Reshaping an antibody against a PIN family toxin

The target is the PIN family toxin component of a toxin-antitoxin system from Cyclobacteriaceae. The site is largely helical, with loops and short stretches of strand alongside, and it mixes leucines and other hydrophobic residues with polar and charged ones. The binder is an antibody Fv, the paired variable domains of a heavy and a light chain.

Target sequence: MKNRAFIDTNIFLDLILDRGDFGSRVQKFLESSANRQVKLFTSVSCIQTIIYVLQKSNISPKVIRETIAKINLLVHLTQTNSEDIERAIQSEFKDLEDAILYQTAISNQCAYFITRNIKDFPKNFDKISVLLPEKF

Starting antibody: VH: QVQLVQSGAEVKKPGASVKVSCKASGYTFTDYAMNWVRQAPRQGLEWMGMINLESGEARYAQKFKDRVTMTRDTSTSTVYMELSSLRSEDTAVYYCARSPALLFAESLEYWGQGTLVTVSS VL: DIVMTQTPLSLSVTPGQPASISCRSSESLLTSNGASLLYWYLHKPGQPPQLLIYLVSNRASGVPDRFSGSGSGTDFTLKISRVEAEDVGVYYCMQALGSPKTFGGGTKVEIK

In silico complex, binder last:
């Protein structure tokens, strides 16, 4: 069984902002991942985007720091290298940021890519499963 | 300094509703979530649900889902918990407790003083 | 729901002696990054509950170093190296991995 999943920025925002039942769906995903011993990953760039969104929402620096510390307890952080960027540039993605995250997930040997925005990802039969948290 | 001050004790009859308030001070109200936890006589602590104070979205434990409503008023920094169709087993002390908005890795560091709700005929 | 089981139900301790409280969860509380989402609370008579230990072993602000927590996954322990009079109360473990959050049944600590 593949045991590595990459978590997109919007999934953490669903958890933090708890809009409707999206937060509960993410919490169920995290519970299932823990019980199945799935290793969870995200990138430093995702963390930076979360910080930006929280700042734009006028959340205090102290609360932002606490929030990031808690996210860091949940997941392993990955790095993006120049090969990831090169592959993203050459991809069919319309959103280059999504392309970079996708390639980062592949280079970190993730079997799953967890995101709210399935439609923005290429149809892929052989590299990584792109899923909503509730479909995992 | 963070303070959570709750409304006073209530005595209710079975079938009635109760609405408990929790007024927050000493921090930016909407940066956090508020949880409600109760303790029945000679029982342990029981988590009832939480409300995100920025969005107003609430999540409830399945046991209470049909009877509890949590709301907030950002202008007064006050959170409310309403429990309907009261039964004698709802007699308990009800606490509000602050947590980060993040659903995981939460601590309930700051608690209100508690509100005794007694349900008797 | 994740069930939290505490033992013993009560302790009667001579002042200055150690105390140990066990908490077991029905499901693993271990996250991907190796943390366990397990918390300890103390409910002293006449006061609201207070956070004692977060994430298994981290003391909350103002908590004396005679309190320590340990464990991982499903088995956790709270130790008080030298029980003092102000330590009297009911101790609860809580998990925050699952929804709903659930507490152990409590361990009452008394002074002999």
């Amino acid at each position: 069984m593949k045991n590595r999943a990459f978590i997109d920025t919007n999934i953490f925002l669903d958890l933090i902002l708890d809009r409707g039942d999206f937060g509960s769906r993410v919490q169920k995903f995290l519970e299932s991942s823990a019980n199945r011993q799935v290793k969870l990953f995200t990138s430093v760039s995702c963390i930076q985007t979360i910080i930006y969104v929280l700042q734009k929402s006028n959340i205090s620096p102290k609360v932002i720091r606490e929030t990031i510390a808690k996210i860091n307890l949940l997941v392993h952080l990955t790095q993006t290298n120049s090969e990831d960027i090169e592959r993203a540039i050459q991809s069919e993605f319309k959103d280059l940021e999504d392309a970079i995250l996708y390639q980062t997930a592949i280079s970190n040997q993730c079997a799953y890519f967890i995101t709210r925005n399935i439609k923005d990802f290429p149809k892929n039969f052989d590299k990584i499963s792109v899923l909503l948290p509730e479909k995992f | 300094q963070v303070q959570l001050v709750q409304s006073g004790a209530e005595v209710k009859k079975p079938g009635a509703s109760v609405k408990v308030s929790c007024k927050a001070s000493g921090y930016t109200f909407t940066d956090y979530a508020m949880n409600w936890v109760r303790q029945a006589p000679r029982q342990g602590l029981e988590w009832m649900g939480m409300i995100n104070l920025e969005s107003g979205e609430a999540r409830y434990a399945q046991k209470f889902k049909d009877r509890v409503t949590m709301t907030r008023d950002t202008s007064t920094s006050t959170v409310y918990m309403e429990l309907s169709s009261l039964r004698s087993e709802d007699t308990a002390v009800y606490y509000c407790a602050r947590s980060p908005a993040l659903l995981f890795a939460e601590s309930l560091e700051y608690w209100g003083q508690g509100t005794l709700v007694t349900v008797s005929s | 729901d994740i069930v939290m089981t505490q033992t013993p139900l009560s302790l009667s301790v001579t002042p200055g002696q150690p105390a140990s409280i066990s908490c077991r969860s029905s499901e693993s509380l271990l996250t991907s990054n190796g943390a366990s989402l397990l918390y300890w609370y103390l409910h002293k008579p006449g006061q609201p509950p207070q956070l004692l230990i977060y994430l298994v072993s981290n003391r909350a602000s103002g908590v004396p170093d005679r309190f320590s927590g340990s464990g991982s996954g499903t088995d956790f322990t709270l130790k008080i190296s030298r029980v003092e009079a102000e330590d009297v109360g009911v101790y609860y473990c809580m998990q925050a991995l699952g929804s709903p959050k659930t507490f152990g049944g409590g361990t009452k600590v008394e002074i002999k």

Numbering runs sequentially along each chain, and antibody residues are marked heavy or light. All structures and outcomes here are computed, with nothing measured in a lab.

In the starting model, the heavy CDR3 loop lays hydrophobic side chains against target L15, I16, L30 and L74, while light CDR1 forms hydrogen bonds to the target backbone nearby. Each trial makes one change to the working design, meaning the best so far, and is compared with it.

What happens with heavy Y32R, in CDR1? It ranks worse. The tyrosine rests against V63 on a target helix, and with arginine the prediction gives no reliable pose. A charged side chain is probably a poorer partner for valine than an aromatic ring is.

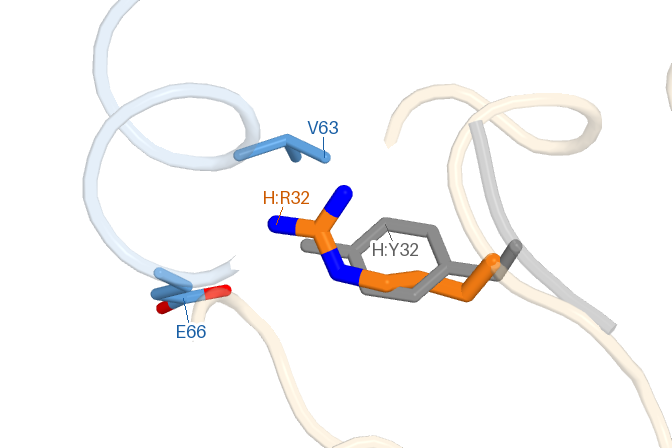
Heavy Y32R laid onto the earlier design's pose near target V63 and E66, with the old side chain gray, the new one orange and target residues blue. Only one of the repeated predictions is pictured each time, with dashes for its possible hydrogen bonds; a bond that most other predictions lack is treated as absent in the text.

How does a hydrophobic replacement, heavy Y32V, fare? This comes out behind too. The complex is too uncertain to show whether the contact with target V63 survives. Hydrophobicity alone seems insufficient, and the two results suggest that the reach and flat face of tyrosine matter.

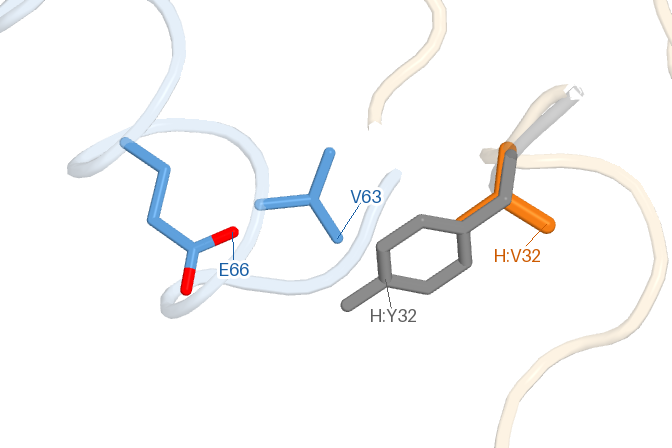
Heavy Y32V beside target V63 and E66.

What about heavy N52L, in CDR2? The variant ranks worse. The asparagine only grazes target I16 and D18, and the leucine version cannot be placed with confidence. Such light contact explains little, though a polar amide may suit the neighboring aspartate better than leucine does.

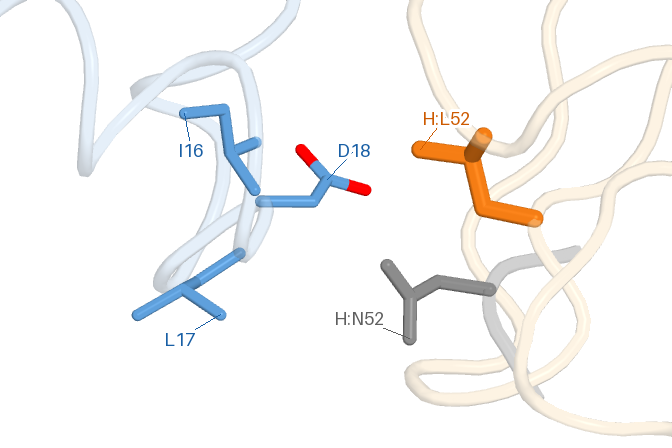
Heavy N52L with target I16, L17 and D18.

Does heavy D31Y suit CDR1? It falls far behind in the prediction. The aspartate lies against target V63, whereas the tyrosine variant has no dependable pose. The ring may be too bulky here, or the lost carboxylate may matter. The starting antibody remains the working design.

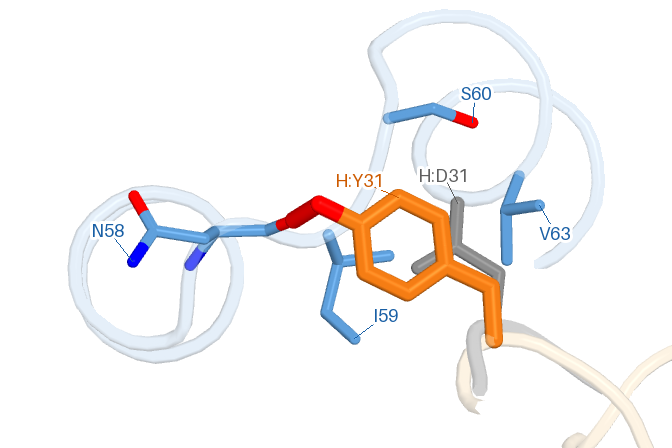
Heavy D31Y near target N58, I59, S60 and V63.

What does light N33R do in the other chain's CDR1? It ranks better and joins the working design. The asparagine hydrogen-bonds to the backbone of target N72 and touches target L73 and V75. Arginine keeps all of these and also reaches target L74 and H76. A long, flexible side chain with a charged end plausibly suits this stretch, since it can lie along the surface and still donate hydrogen bonds.

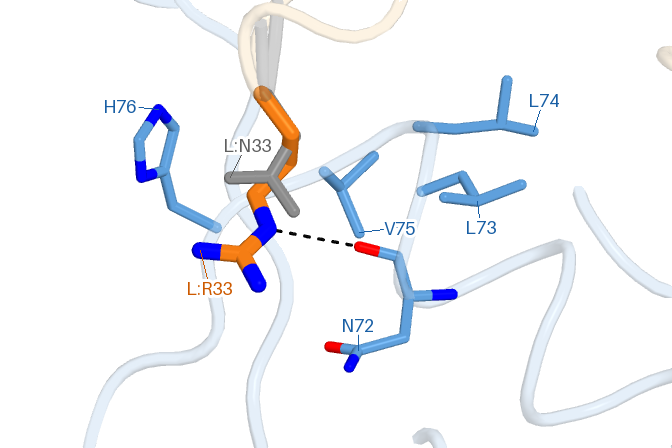
Light N33R alongside target N72 through H76.

How does the same loop respond to light L30P? The design ranks far worse. The leucine makes only glancing contact with target A34, yet with proline no trustworthy pose emerges. The cause may lie within the loop: proline restricts the backbone and removes an amide hydrogen, which could displace the neighbors that do engage the target.

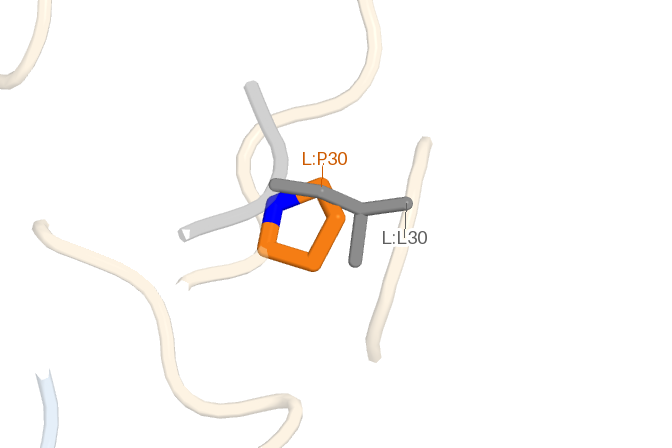
Light L30P, with no target residue close enough to be drawn.

And light T31F, next door? It comes out far behind. The threonine hydrogen-bonds to the backbone of target L73 and nestles against target L74, while the variant's placement is uncertain. Phenylalanine has no hydroxyl and needs much more room, either of which could account for the drop.

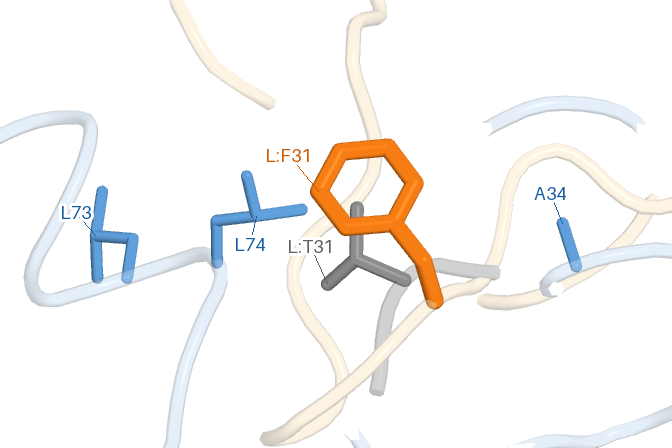
Light T31F with target A34, L73 and L74.

What follows from light S32E? A far worse ranking. The serine sits against target K39 and L40 and hydrogen-bonds with target H76 and the backbone of L40. Glutamate could in principle pair with the lysine, but the prediction settles on no convincing arrangement. The space beside these strands is probably too tight for it.

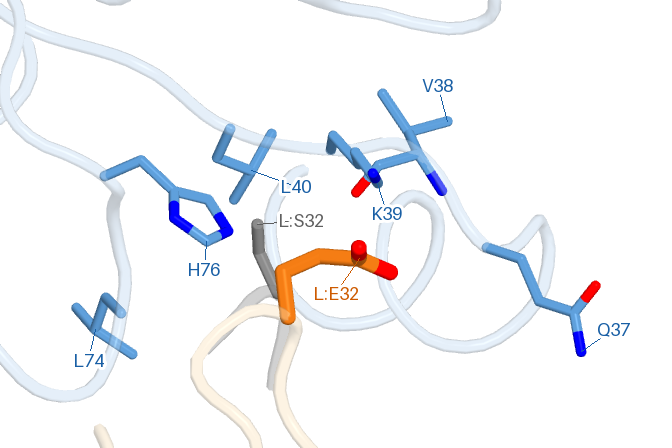
Light S32E among target Q37, V38, K39, L40, L74 and H76.

Where does light R33F land? Far behind the working design. The arginine bonds to the backbone of target N72 and runs along target L73 through H76, but the phenylalanine variant offers no reliable contacts to compare. Size alone appears not to be what this position needs, and a rigid, nonpolar ring seems a poor match for exposed backbone.

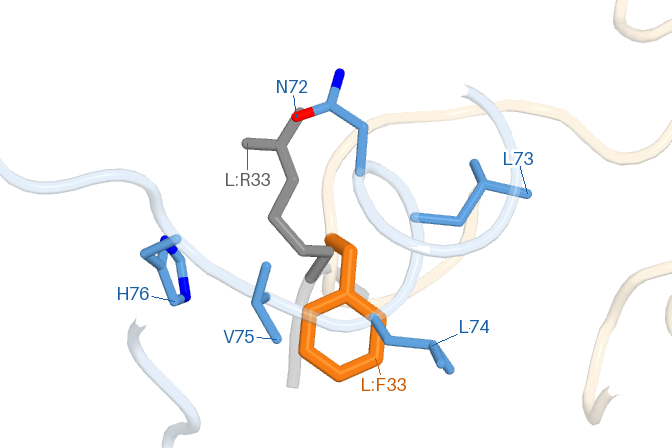
Light R33F beside target N72 through H76.

What is the effect of heavy E54Y, in CDR2? It comes out ahead and is carried forward. The glutamate has no consistent contact with the target, whereas tyrosine meets target L17, S57 and I59. Its ring likely covers hydrophobic surface that the charged side chain left unused. Elsewhere, heavy N52 settles against target D18, and light E27 loses contact with target N35.

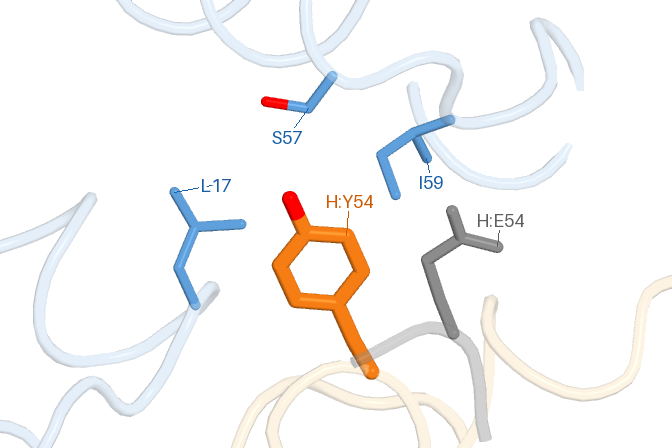
Heavy E54Y with target L17, S57 and I59.

With that tyrosine present, how does the reversal light R33N compare? It ranks worse, so arginine stays. Asparagine keeps the bond to target N72 and the contacts with target L73, V75 and H76, even adding hydrogen bonds to H76 and the V75 backbone. Meanwhile, heavy R59 gains a bond to the backbone of target G20, and heavy Y54 loses target I59. These contacts do not clearly explain the result, a reminder that extra hydrogen bonds need not raise a ranking.

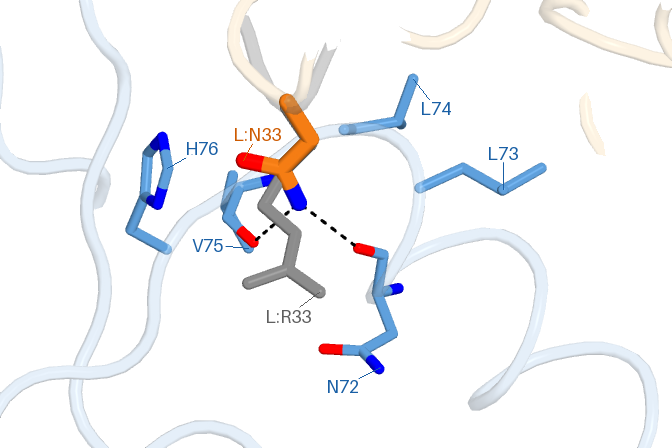
Light R33N next to target N72 through H76.

What does light S32L bring? It puts the design far behind. Serine again touches target K39 and L40 and bonds with target L40 and H76, while leucine yields no credible pose. A charged and a hydrophobic replacement have now both fared badly, which points to serine's small size, its hydroxyl, or both.

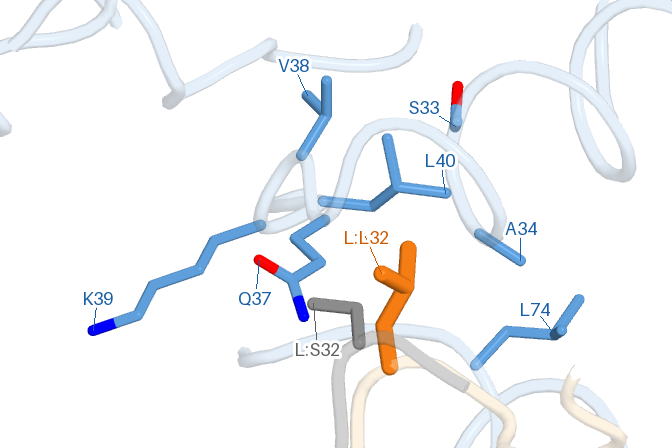
Light S32L among target S33, A34, Q37, V38, K39, L40 and L74.

How does heavy A105Y play out in CDR3? It ranks far better and enters the working design. By this stage the alanine only brushes target K70 and L74. Tyrosine presses against target L15, L30, K70 and L74, and its backbone hydrogen-bonds to K70. The ring seems to fill a largely hydrophobic space between helices that a methyl group cannot span.

The surroundings shift too. Heavy D31 gains contact with target I59 and a bond to the backbone of target S60, and heavy Y54 bonds to target S57. Heavy R59 lets go of target S24, and heavy L102 of target L15 and K70.

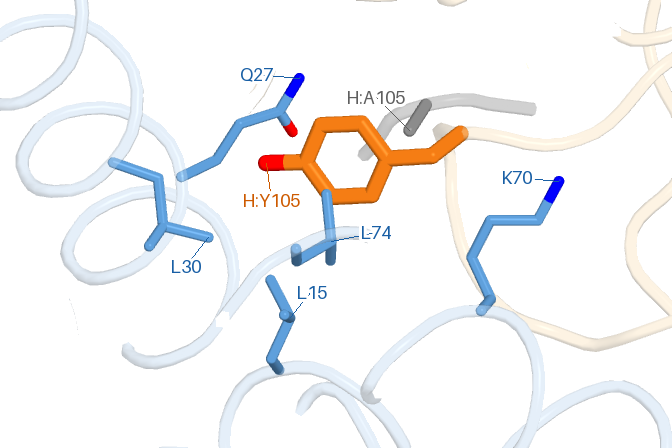
Heavy A105Y with target L15, Q27, L30, K70 and L74.

What about its neighbor, with heavy F104Q? This comes out behind. Phenylalanine leans on target Q27, and glutamine keeps that contact while adding a hydrogen bond to it. Heavy L102 also picks up target I16. The contacts alone do not account for the loss; perhaps the ring helps shape the loop, or the new bond merely replaces one with water.

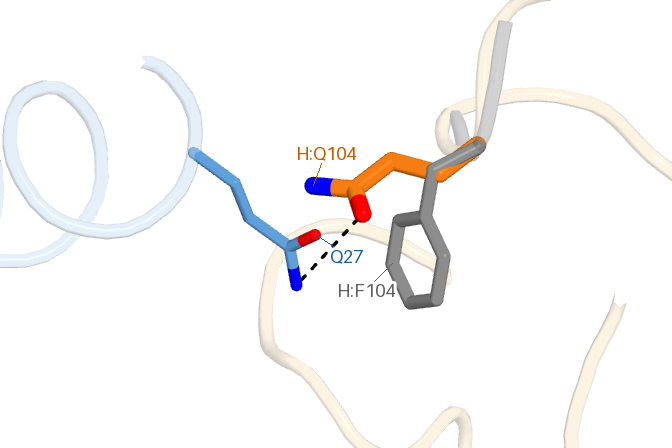
Heavy F104Q beside target Q27.

Does heavy E57N alter the ranking? It comes out about level and is not kept. The glutamate in CDR2 touches target loop residues D18 and G20. Asparagine hydrogen-bonds to their backbones instead, and heavy L102 gains target I16. This position apparently accepts either way of meeting the loop.

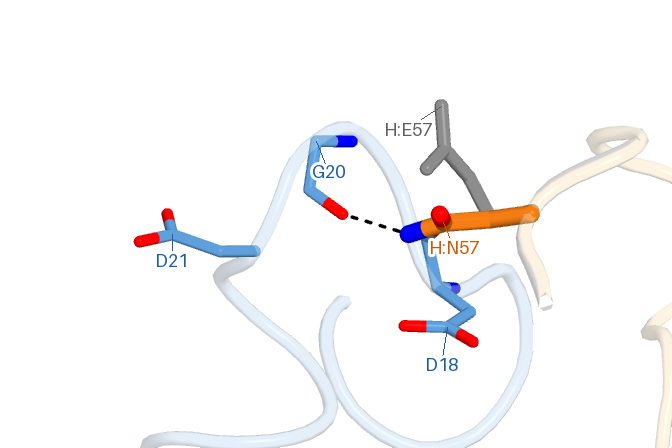
Heavy E57N near target D18, G20 and D21.

What comes of heavy A101T, in CDR3? It ranks about the same, and the working design keeps alanine. The alanine touches target E66, while threonine also reaches target V63 and T67. Heavy L102 gains target I16 and heavy E106 gains target K70, but heavy P100 and E106 both lose target E66. Separating those glutamates should ease repulsion, so the gains and losses may simply cancel.

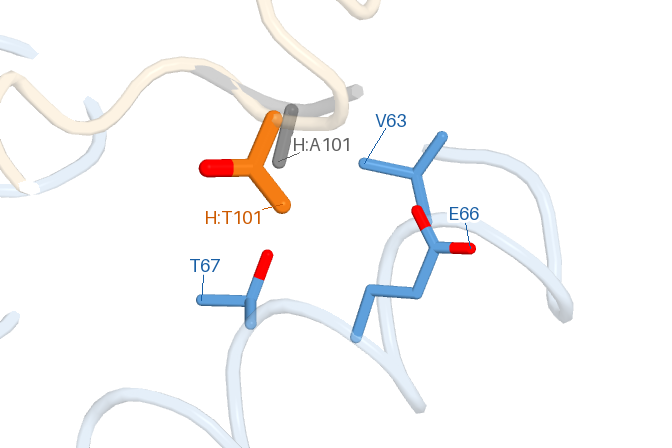
Heavy A101T with target V63, E66 and T67.

The best design overall carries light N33R, heavy E54Y and heavy A105Y. It ranks far better than the start, and its interface is predicted with confidence.

Final antibody: VH: QVQLVQSGAEVKKPGASVKVSCKASGYTFTDYAMNWVRQAPRQGLEWMGMINLYSGEARYAQKFKDRVTMTRDTSTSTVYMELSSLRSEDTAVYYCARSPALLFYESLEYWGQGTLVTVSS VL: DIVMTQTPLSLSVTPGQPASISCRSSESLLTSRGASLLYWYLHKPGQPPQLLIYLVSNRASGVPDRFSGSGSGTDFTLKISRVEAEDVGVYYCMQALGSPKTFGGGTKVEIK

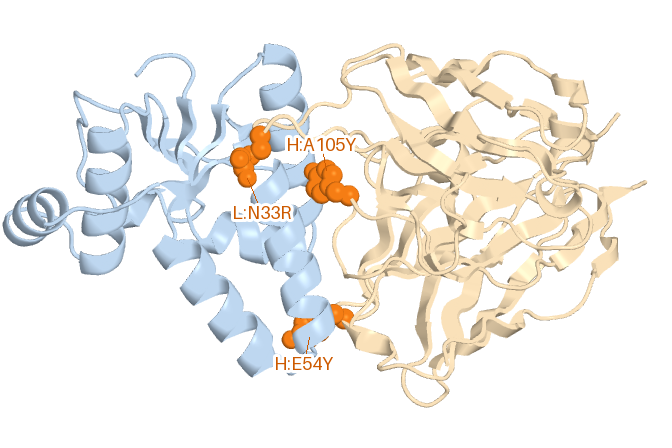
The whole final complex, with the target pale blue, the antibody pale orange and side chains that differ from the start as orange spheres.

For this target, the predictions favor aromatic rings where hydrophobic surface lies within reach: heavy Y105 against target L15, L30, K70 and L74, heavy Y54 against target L17 and I59, and heavy Y32 against target V63. They also prefer phenylalanine to glutamine at heavy 104. Along the backbone of target L40, N72 and L73, they favor hydrogen-bonding side chains, small at light T31 and S32 and long at light R33.

Heavy 57 and 101 tolerate the modest changes tried. The predictions argue against proline at light 30, bulky side chains at light 31 and 32, phenylalanine at light 33, and replacing the polar heavy D31 or N52 with more hydrophobic residues. In these models, added bulk pays where a side chain has little contact and room to grow, and it costs where a small polar residue already fits.